# Editing a minibinder against enamine/imine deaminase

The target is enamine/imine deaminase: MSKVITSKTAPDAIGPYSHGNAFGDLIFTSGQLPVCKEKGGIVDGGVAEQSYQSLVNLRSVIEAGGGDMDTVVKTTCYLANISDFAAFNEVYAQFFKTECPARSCFAVKDLPMGALVEIEAIAYRK

The starting minibinder is: GVEELKEKLTEAAKKAEKIPNLKELVVAAAVAGVSAAEIEEVRKEVERAHKKLKISLRLLKDEYTGKYIAIFYITRRR

Predicted structure:
């Protein structure tokens, strides 16, 4: 069976990567940039709006793999500026309310396309 | 609902008033069963009660859940 996970709604993978891959019952996602497929680029607004779009994209990949946000066990969250953490966290909390995944969150030098946030996850299939 | 949203925004406004040299405080909430007009009224009511603050609102509708995610930006008036 194919290990490759492809979401119909997340932005197309342009390059040598997949939206996600499965190994056994685990789902590993690519980092999700705050790109809106309909807009064709990074959504308007700051880190709060961008965090929302990245999480929507992330959710779509996890569901295409047979999981859901409740099956996420780990997130890794990359910020362009650490000062954006509080605003990012306000939006993040709307997607992970109880039994939250383990999380790493830190700032990086640059993100692709000038994004303010990128989020990846490990989840399990239901 | 409307009352939980008002409580959350009010608590954030009180916190914002205590922060010296505030640049911006962001508050987000997923809200079910509340209209856009009701959410805007909450923004107005809390802003009016906190004369030193400006509160702006960005609404995003999550088509998957059918809920609004309300994003409030709290800054200090000049």
């Amino acid at each position: 069976m194919s290990k490759v996970i492809t979401s119909k709604t997340a932005p197309d993978a342009i390059g040598p990567y997949s939206h996600g891959n499965a190994f056994g019952d685990l789902i590993f996602t690519s980092g999700q940039l705050p790109v809106c497929k309909e807009k064709g680029g990074i959504v308007d607004g700051g880190v709060a709006e961008q965090s929302y779009q990245s999480l929507v994209n992330l959710r779509s990949v996890i569901e295409a793999g047979g999981g859901d946000m409740d099956t996420v066990v780990k997130t890794t969250c990359y910020l362009a500026n650490i000062s954006d953490f509080a605003a990012f966290n306000e939006v993040y909390a709307q997607f992970f309310k109880t039994e939250c995944p383990a999380r790493s969150c830190f700032a990086v030098k640059d993100l692709p396309m000038g994004a303010l946030v990128e989020i990846e996850a490990i989840a399990y299939r239901k | 609902g409307v009352e939980e949203l008002k409580e959350k925004l009010t608590e954030a406004a009180k916190k914002a008033e205590k922060i010296p040299n505030l640049k911006e405080l962001v508050v987000a909430a997923a809200v079910a069963g509340v209209s856009a007009a009701e959410i805007e009224e909450v923004r107005k009511e809390v802003e009016r009660a906190h004369k030193k603050l400006k509160i702006s609102l960005r609404l995003l509708k999550d088509e998957y859940t059918g809920k609004y995610i309300a994003i409030f930006y709290i800054t200090r008036r000049r």

All structures and outcomes here are computed predictions, not measurements.

## Y64W and I71V

The binder's loop residue Tyr64 lies against target Arg59 and hydrogen-bonds to target Glu63, while Ile71, on its third strand, touches target Ala48. Here is the call for Y64W with I71V: predicted binding is sharply down.

The variant has no reliable placement on the target, so contacts cannot tell us which swap is responsible. The starting design stays.

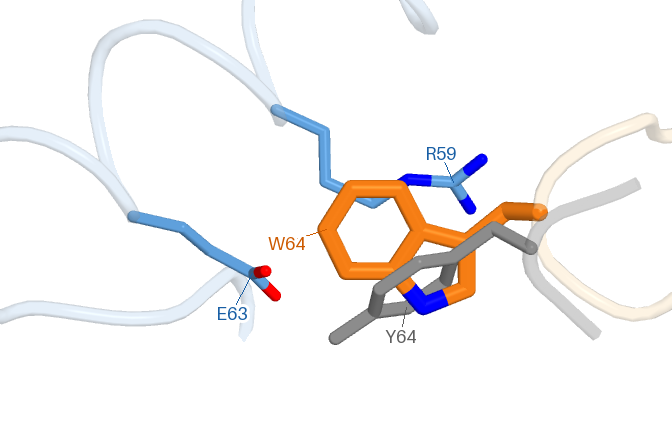
Y64W beside target Arg59 and Glu63, with the old side chain gray, the new one orange and target residues blue. In every panel, a dashed line is a polar contact in that particular model; some don't hold up in repeat predictions, and the text doesn't count them.

## A30N

Ala30, on the binder's first strand, rests against target Gln94 and makes a backbone hydrogen bond to it. After A30N, predicted binding is better than that of the starting design.

Asn30 keeps the hydrogen bond but not the packing. Contacts also shift elsewhere: binder Ala28 now packs against target Gln94, for instance, while binder Tyr64 leaves target Arg59. The gain may reflect a small reseating of the binder. A30N is carried forward.

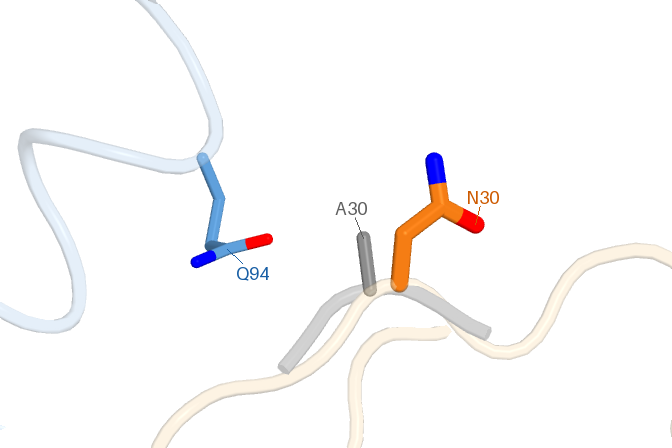
A30N next to target Gln94.

## R58N and L60Y

On the binder's second strand, Arg58 forms a salt bridge with target Glu49, and Leu60 sits against target Glu49 and Tyr52. The R58N and L60Y variant is predicted to bind less strongly than the best design so far.

Asn58 hydrogen-bonds to Glu49, and Tyr60 reaches target Val43 and Gln53, but the first strand loses contacts with target Gln94. The lost charge or the bulkier ring could be to blame, and neither swap is kept.

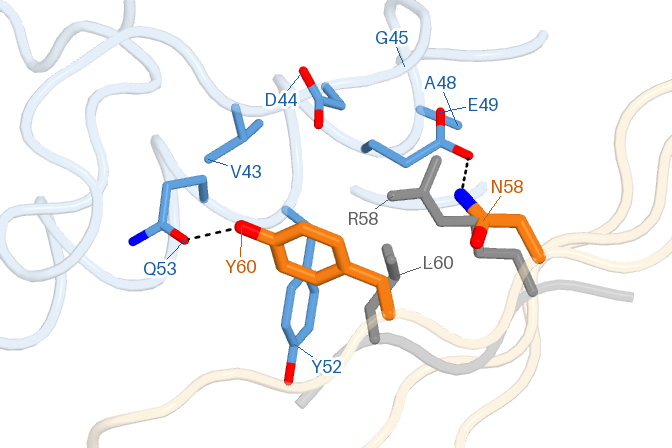
L60Y and R58N among target residues including Val43, Glu49, Tyr52 and Gln53.

## L60P and I71V

This step changes binder Leu60, against target Glu49 and Tyr52, and binder Ile71, against target Ala48. The L60P and I71V variant's affinity is estimated to be far lower than that of the best design so far.

No dependable complex emerges, and the pair is dropped. Proline lacks a backbone amide hydrogen and plausibly disrupts the sheet, although I71V has now appeared in two large losses.

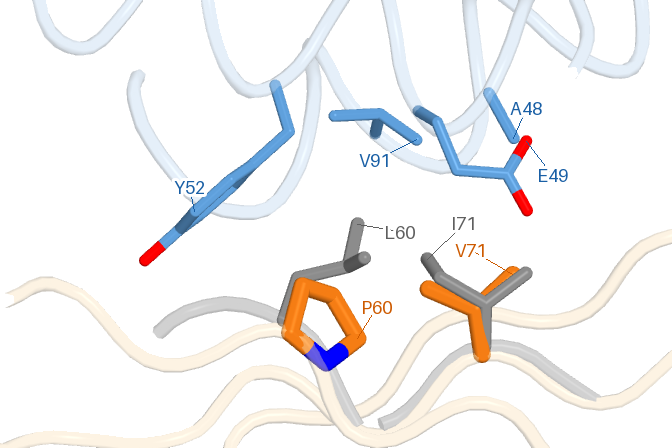
L60P and I71V laid onto the earlier design's pose, near target Ala48, Glu49, Tyr52 and Val91.

## A28I and L60V

Binder Ala28 nestles against target Glu90, Val91 and Gln94, with backbone hydrogen bonds to Glu90 and Gln94; binder Leu60 touches target Glu49 and Tyr52. After A28I and L60V, modelled binding deteriorates severely.

Again the binder cannot be placed with confidence. Isoleucine may be too large where the strand meets the target's helix, or valine too short at position 60. Both are discarded.

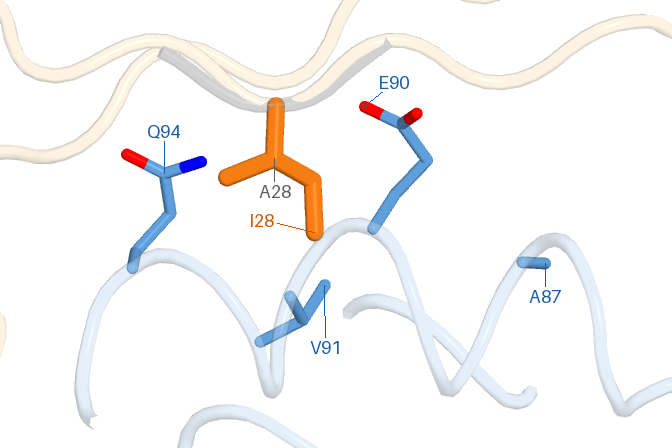
A28I laid onto the earlier design's pose, near target Ala87, Glu90, Val91 and Gln94.

## K61S and Y73W

Lys61, on the binder's second strand, only grazes target Tyr52, and Tyr73, on its third, hydrogen-bonds to target Glu49. With K61S and Y73W in place, predicted binding falls steeply.

Ser61 makes a backbone hydrogen bond to Tyr52, but Trp73 merely leans on Glu49, and binder Ile71 loses target Ala48. Trading a polar contact for bulk is a plausible cause. Neither swap stays.

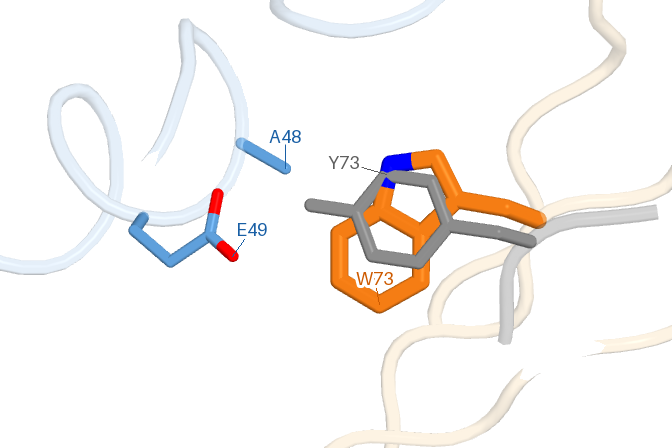
Y73W beside target Ala48 and Glu49.

## I69M and Y73L

On the binder's third strand, Ile69 touches target Tyr52, and Tyr73 hydrogen-bonds to target Glu49. The call for I69M with Y73L is that predicted binding is down.

Met69 adds contact with target Gln94, but Leu73 finds no lasting partner. Losing the bond to Glu49 probably outweighs the extra packing, and the pair is set aside.

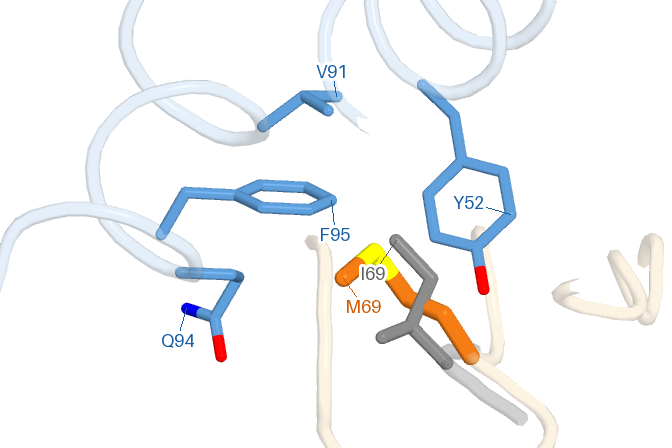
I69M among target Tyr52, Val91, Gln94 and Phe95.

## Y64K and I69F

In the best design so far, binder Tyr64 rests on target Thr9, and binder Ile69 on target Tyr52. After Y64K and I69F, predicted binding is better than that design's.

Lys64 forms a salt bridge with target Glu63, and Phe69 spreads across target Tyr52, Val91 and Gln94. Charge pairing and fuller cover of a largely hydrophobic patch could each help, despite some backbone hydrogen bonding lost elsewhere. Both swaps are carried forward.

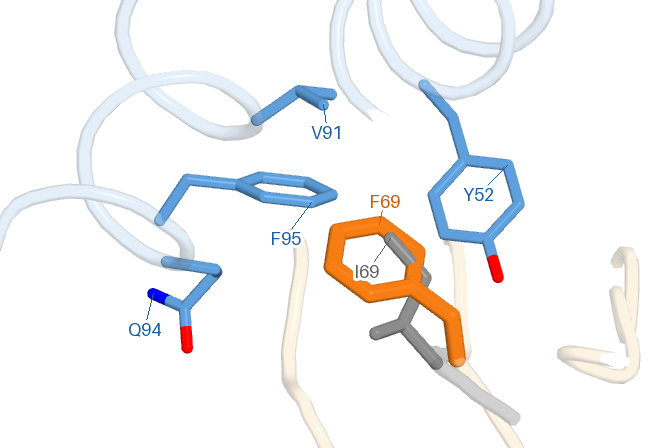
I69F among target Tyr52, Val91, Gln94 and Phe95.

## K67D and Y73K

Lys67, on the binder's third strand, has no consistent target contact, while Tyr73 still hydrogen-bonds to target Glu49. The K67D and Y73K variant is expected to bind more strongly than the best design so far.

Lys73 makes a salt bridge with Glu49, whereas Asp67 stays off the target. That makes Y73K the likelier contributor, though this step does not separate them. Both are kept.

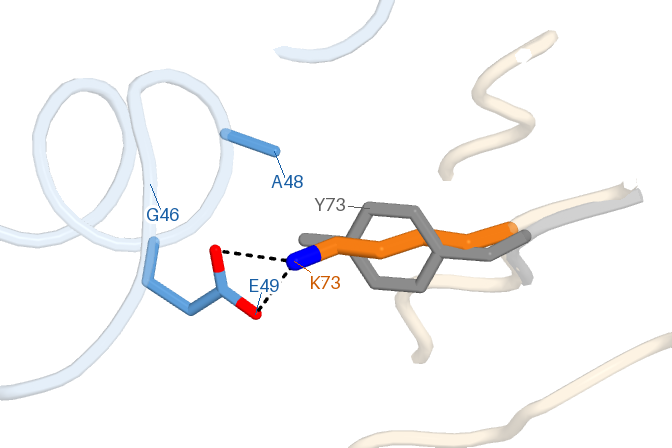
Y73K near target Gly46, Ala48 and Glu49.

## A29N and D62Q

Ala29, on the binder's first strand, just brushes target Gln94, and Asp62, on its second, forms a salt bridge with target Arg59. The A29N and D62Q variant's computed affinity is far lower than that of the best design so far.

Asn29 remains peripheral, and Gln62 only skims target Tyr52 and Arg59. The broken salt bridge is the obvious suspect. Both swaps are dropped.

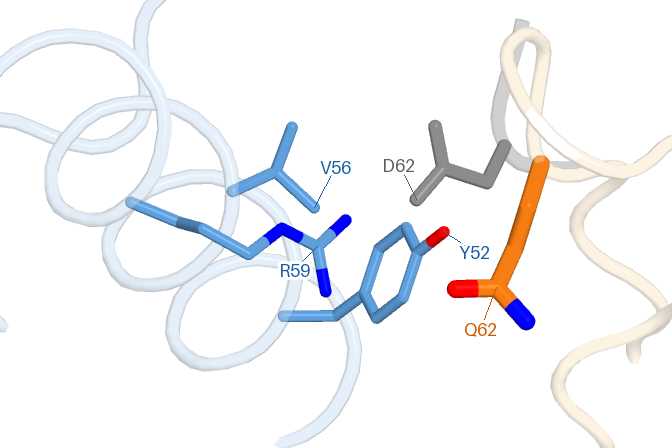
D62Q near target Tyr52, Val56 and Arg59.

## R58N

Binder Arg58 now lies against target Glu49 without a salt bridge. After R58N alone, predicted binding remains comparable.

Asn58 hydrogen-bonds to Glu49, apparently an even trade, and Arg58 stays. This hints that L60Y caused the loss when the two were paired, although Lys73 was not yet there to partner Glu49.

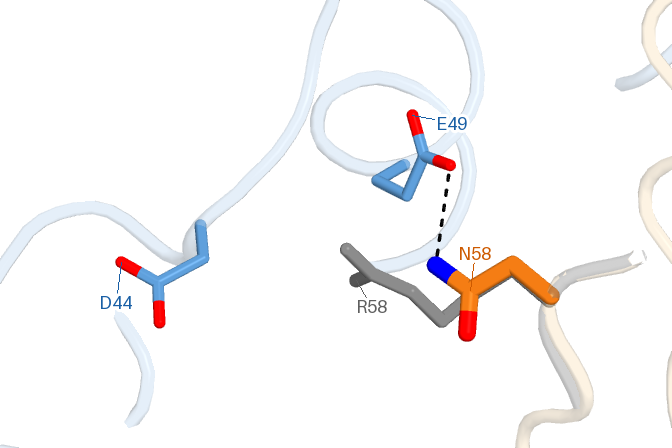
R58N beside target Asp44 and Glu49.

## E63P and R78Q

The binder's own Glu63 and Arg78 are loop residues with no persistent hold on the target. With E63P and R78Q in place, modelled binding stays level.

Pro63 picks up target Val56, while binder Phe69 loses a contact it has in the best design so far, with target Phe95. These changes may cancel, and neither swap is adopted.

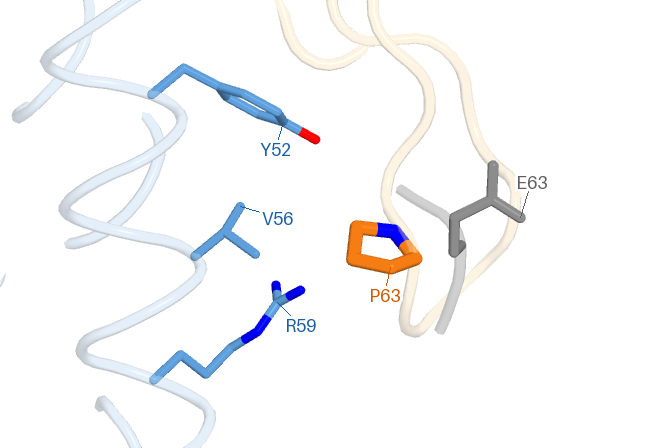
E63P near target Tyr52, Val56 and Arg59.

## K8E and F69V

Lys8, on the binder's first helix, forms a salt bridge with target Glu90, and binder Phe69 covers target Tyr52, Val91, Gln94 and Phe95. Here is the call for K8E with F69V: predicted binding is down.

Glu8 puts a negative charge beside Glu90, and Val69 reaches only Tyr52. Repulsion, lost packing or both could explain the result. Lys8 and Phe69 remain.

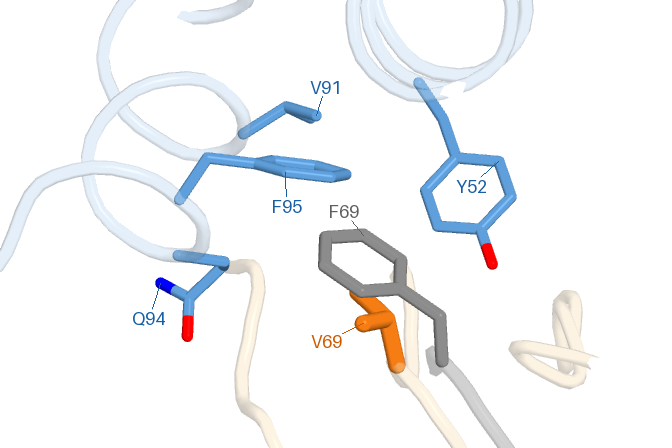
F69V among target Tyr52, Val91, Gln94 and Phe95.

## V26I and D62Q

Val26, on the binder's first strand, touches target Ala87, and binder Asp62 pairs with target Arg59. After V26I and D62Q, predicted binding is far worse than that of the best design so far.

Ile26 adds contact with target Ala48, but the salt bridge is gone again. A second large loss with D62Q strengthens the case for Asp62, and neither swap is kept.

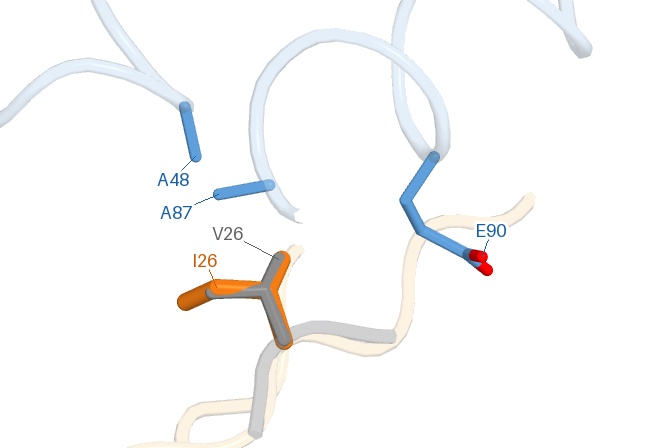
V26I near target Ala48, Ala87 and Glu90.

## A29T and T65Q

Binder Ala29 grazes target Gln94, and Thr65, in a binder loop, has no regular target partner. The A29T and T65Q variant is predicted to bind less strongly than the best design so far.

Thr29 also only grazes Gln94, and Gln65 stays clear, so the contacts do not explain the loss. The variant is dropped.

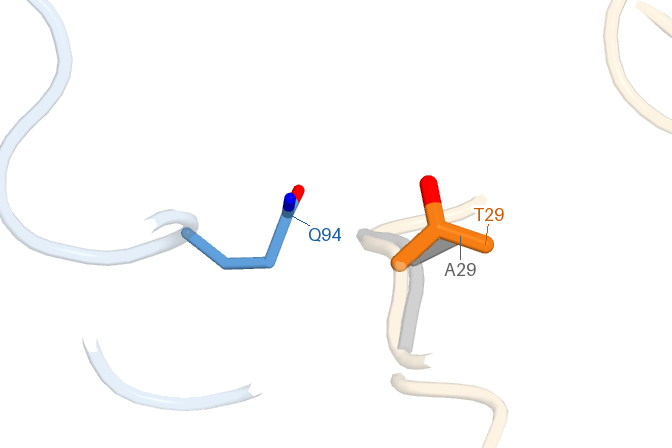
A29T next to target Gln94.

## L60I and K73N

Binder Leu60 sits on target Tyr52, and binder Lys73 pairs with target Glu49. The L60I and K73N variant's affinity is estimated to be lower than that of the best design so far.

Ile60 still touches Tyr52, but the shorter, neutral Asn73 loses Glu49. The missing salt bridge is the likelier cause, though isoleucine's different shape may contribute. Neither swap is retained.

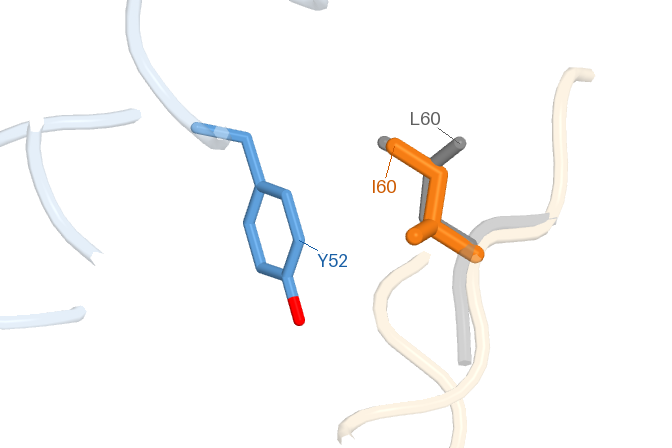
L60I beside target Tyr52.

## V26K and A29L

On the binder's first strand, Val26 meets target Ala87, and Ala29 lightly touches target Gln94. After V26K and A29L, predicted binding deteriorates greatly.

There is no trustworthy arrangement to inspect. A long, charged lysine may fit poorly at a small nonpolar contact, but every variant that changes Ala29 has also lost ground. Both swaps are discarded.

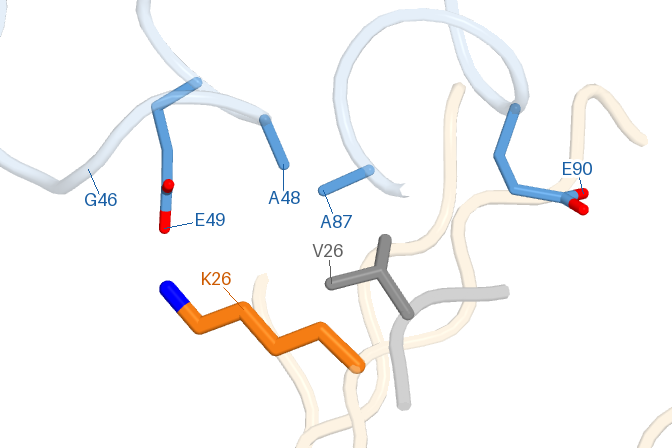
V26K laid onto the earlier design's pose, near target Ala48, Glu49, Ala87 and Glu90.

## D62N

Binder Asp62 holds target Arg59 in a salt bridge, and asparagine has nearly the same shape without the charge. With D62N in place, predicted binding falls.

Asn62 scarcely reaches Arg59, and a new contact between binder Val26 and target Glu90 does not make up for it. This single swap is the cleanest evidence that the charge matters, and Asp62 stays.

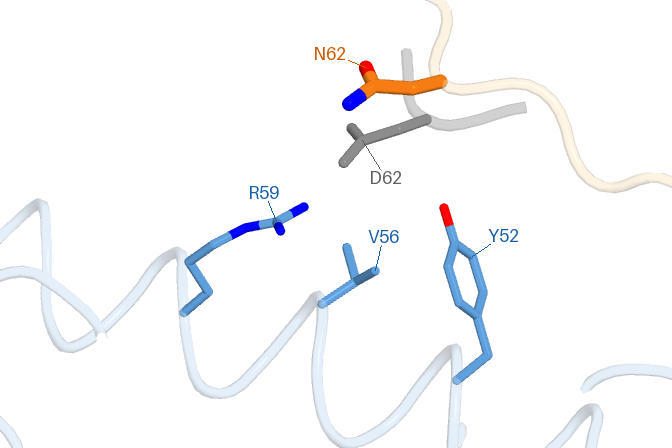
D62N near target Tyr52, Val56 and Arg59.

## The final design and what the target wants

The best design overall carries A30N, Y64K, K67D, I69F and Y73K. It is predicted to bind far better than the start, with a confidently modelled interface.

Its sequence is: GVEELKEKLTEAAKKAEKIPNLKELVVAANVAGVSAAEIEEVRKEVERAHKKLKISLRLLKDEKTGDYFAIFKITRRR

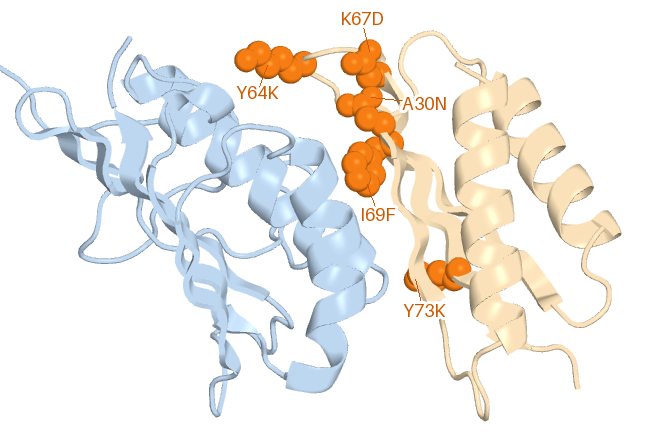
The final complex, with the target pale blue, the binder pale orange and side chains that differ from the start as orange spheres.

The predictions favor a sheet that lays a nonpolar centre against the target's helices. An aromatic ring at binder position 69 covers target Tyr52, Val91, Gln94 and Phe95. Around it, binder Leu60 meets target Tyr52, Ile71 meets target Ala48 and Val26 meets target Ala87. A small Ala28 sits close to target Glu90 and Val91, and Asn30, preferred over alanine, makes a backbone hydrogen bond to target Gln94.

At the rim they favor complementary charges: binder Asp62 for target Arg59, and binder lysines at 8, 64 and 73 for target Glu90, Glu63 and Glu49, respectively. Asp62 has the most direct support, since the others change only in paired swaps. Binder positions 58, 63 and 78 tolerate the replacements tried in the final background.

The predictions argue against neutralizing or reversing those rim charges and against shrinking Phe69. With less certainty about individual swaps, they also disfavor enlarging binder Val26, Ala28 or Ala29, shortening Ile71, and replacing Leu60.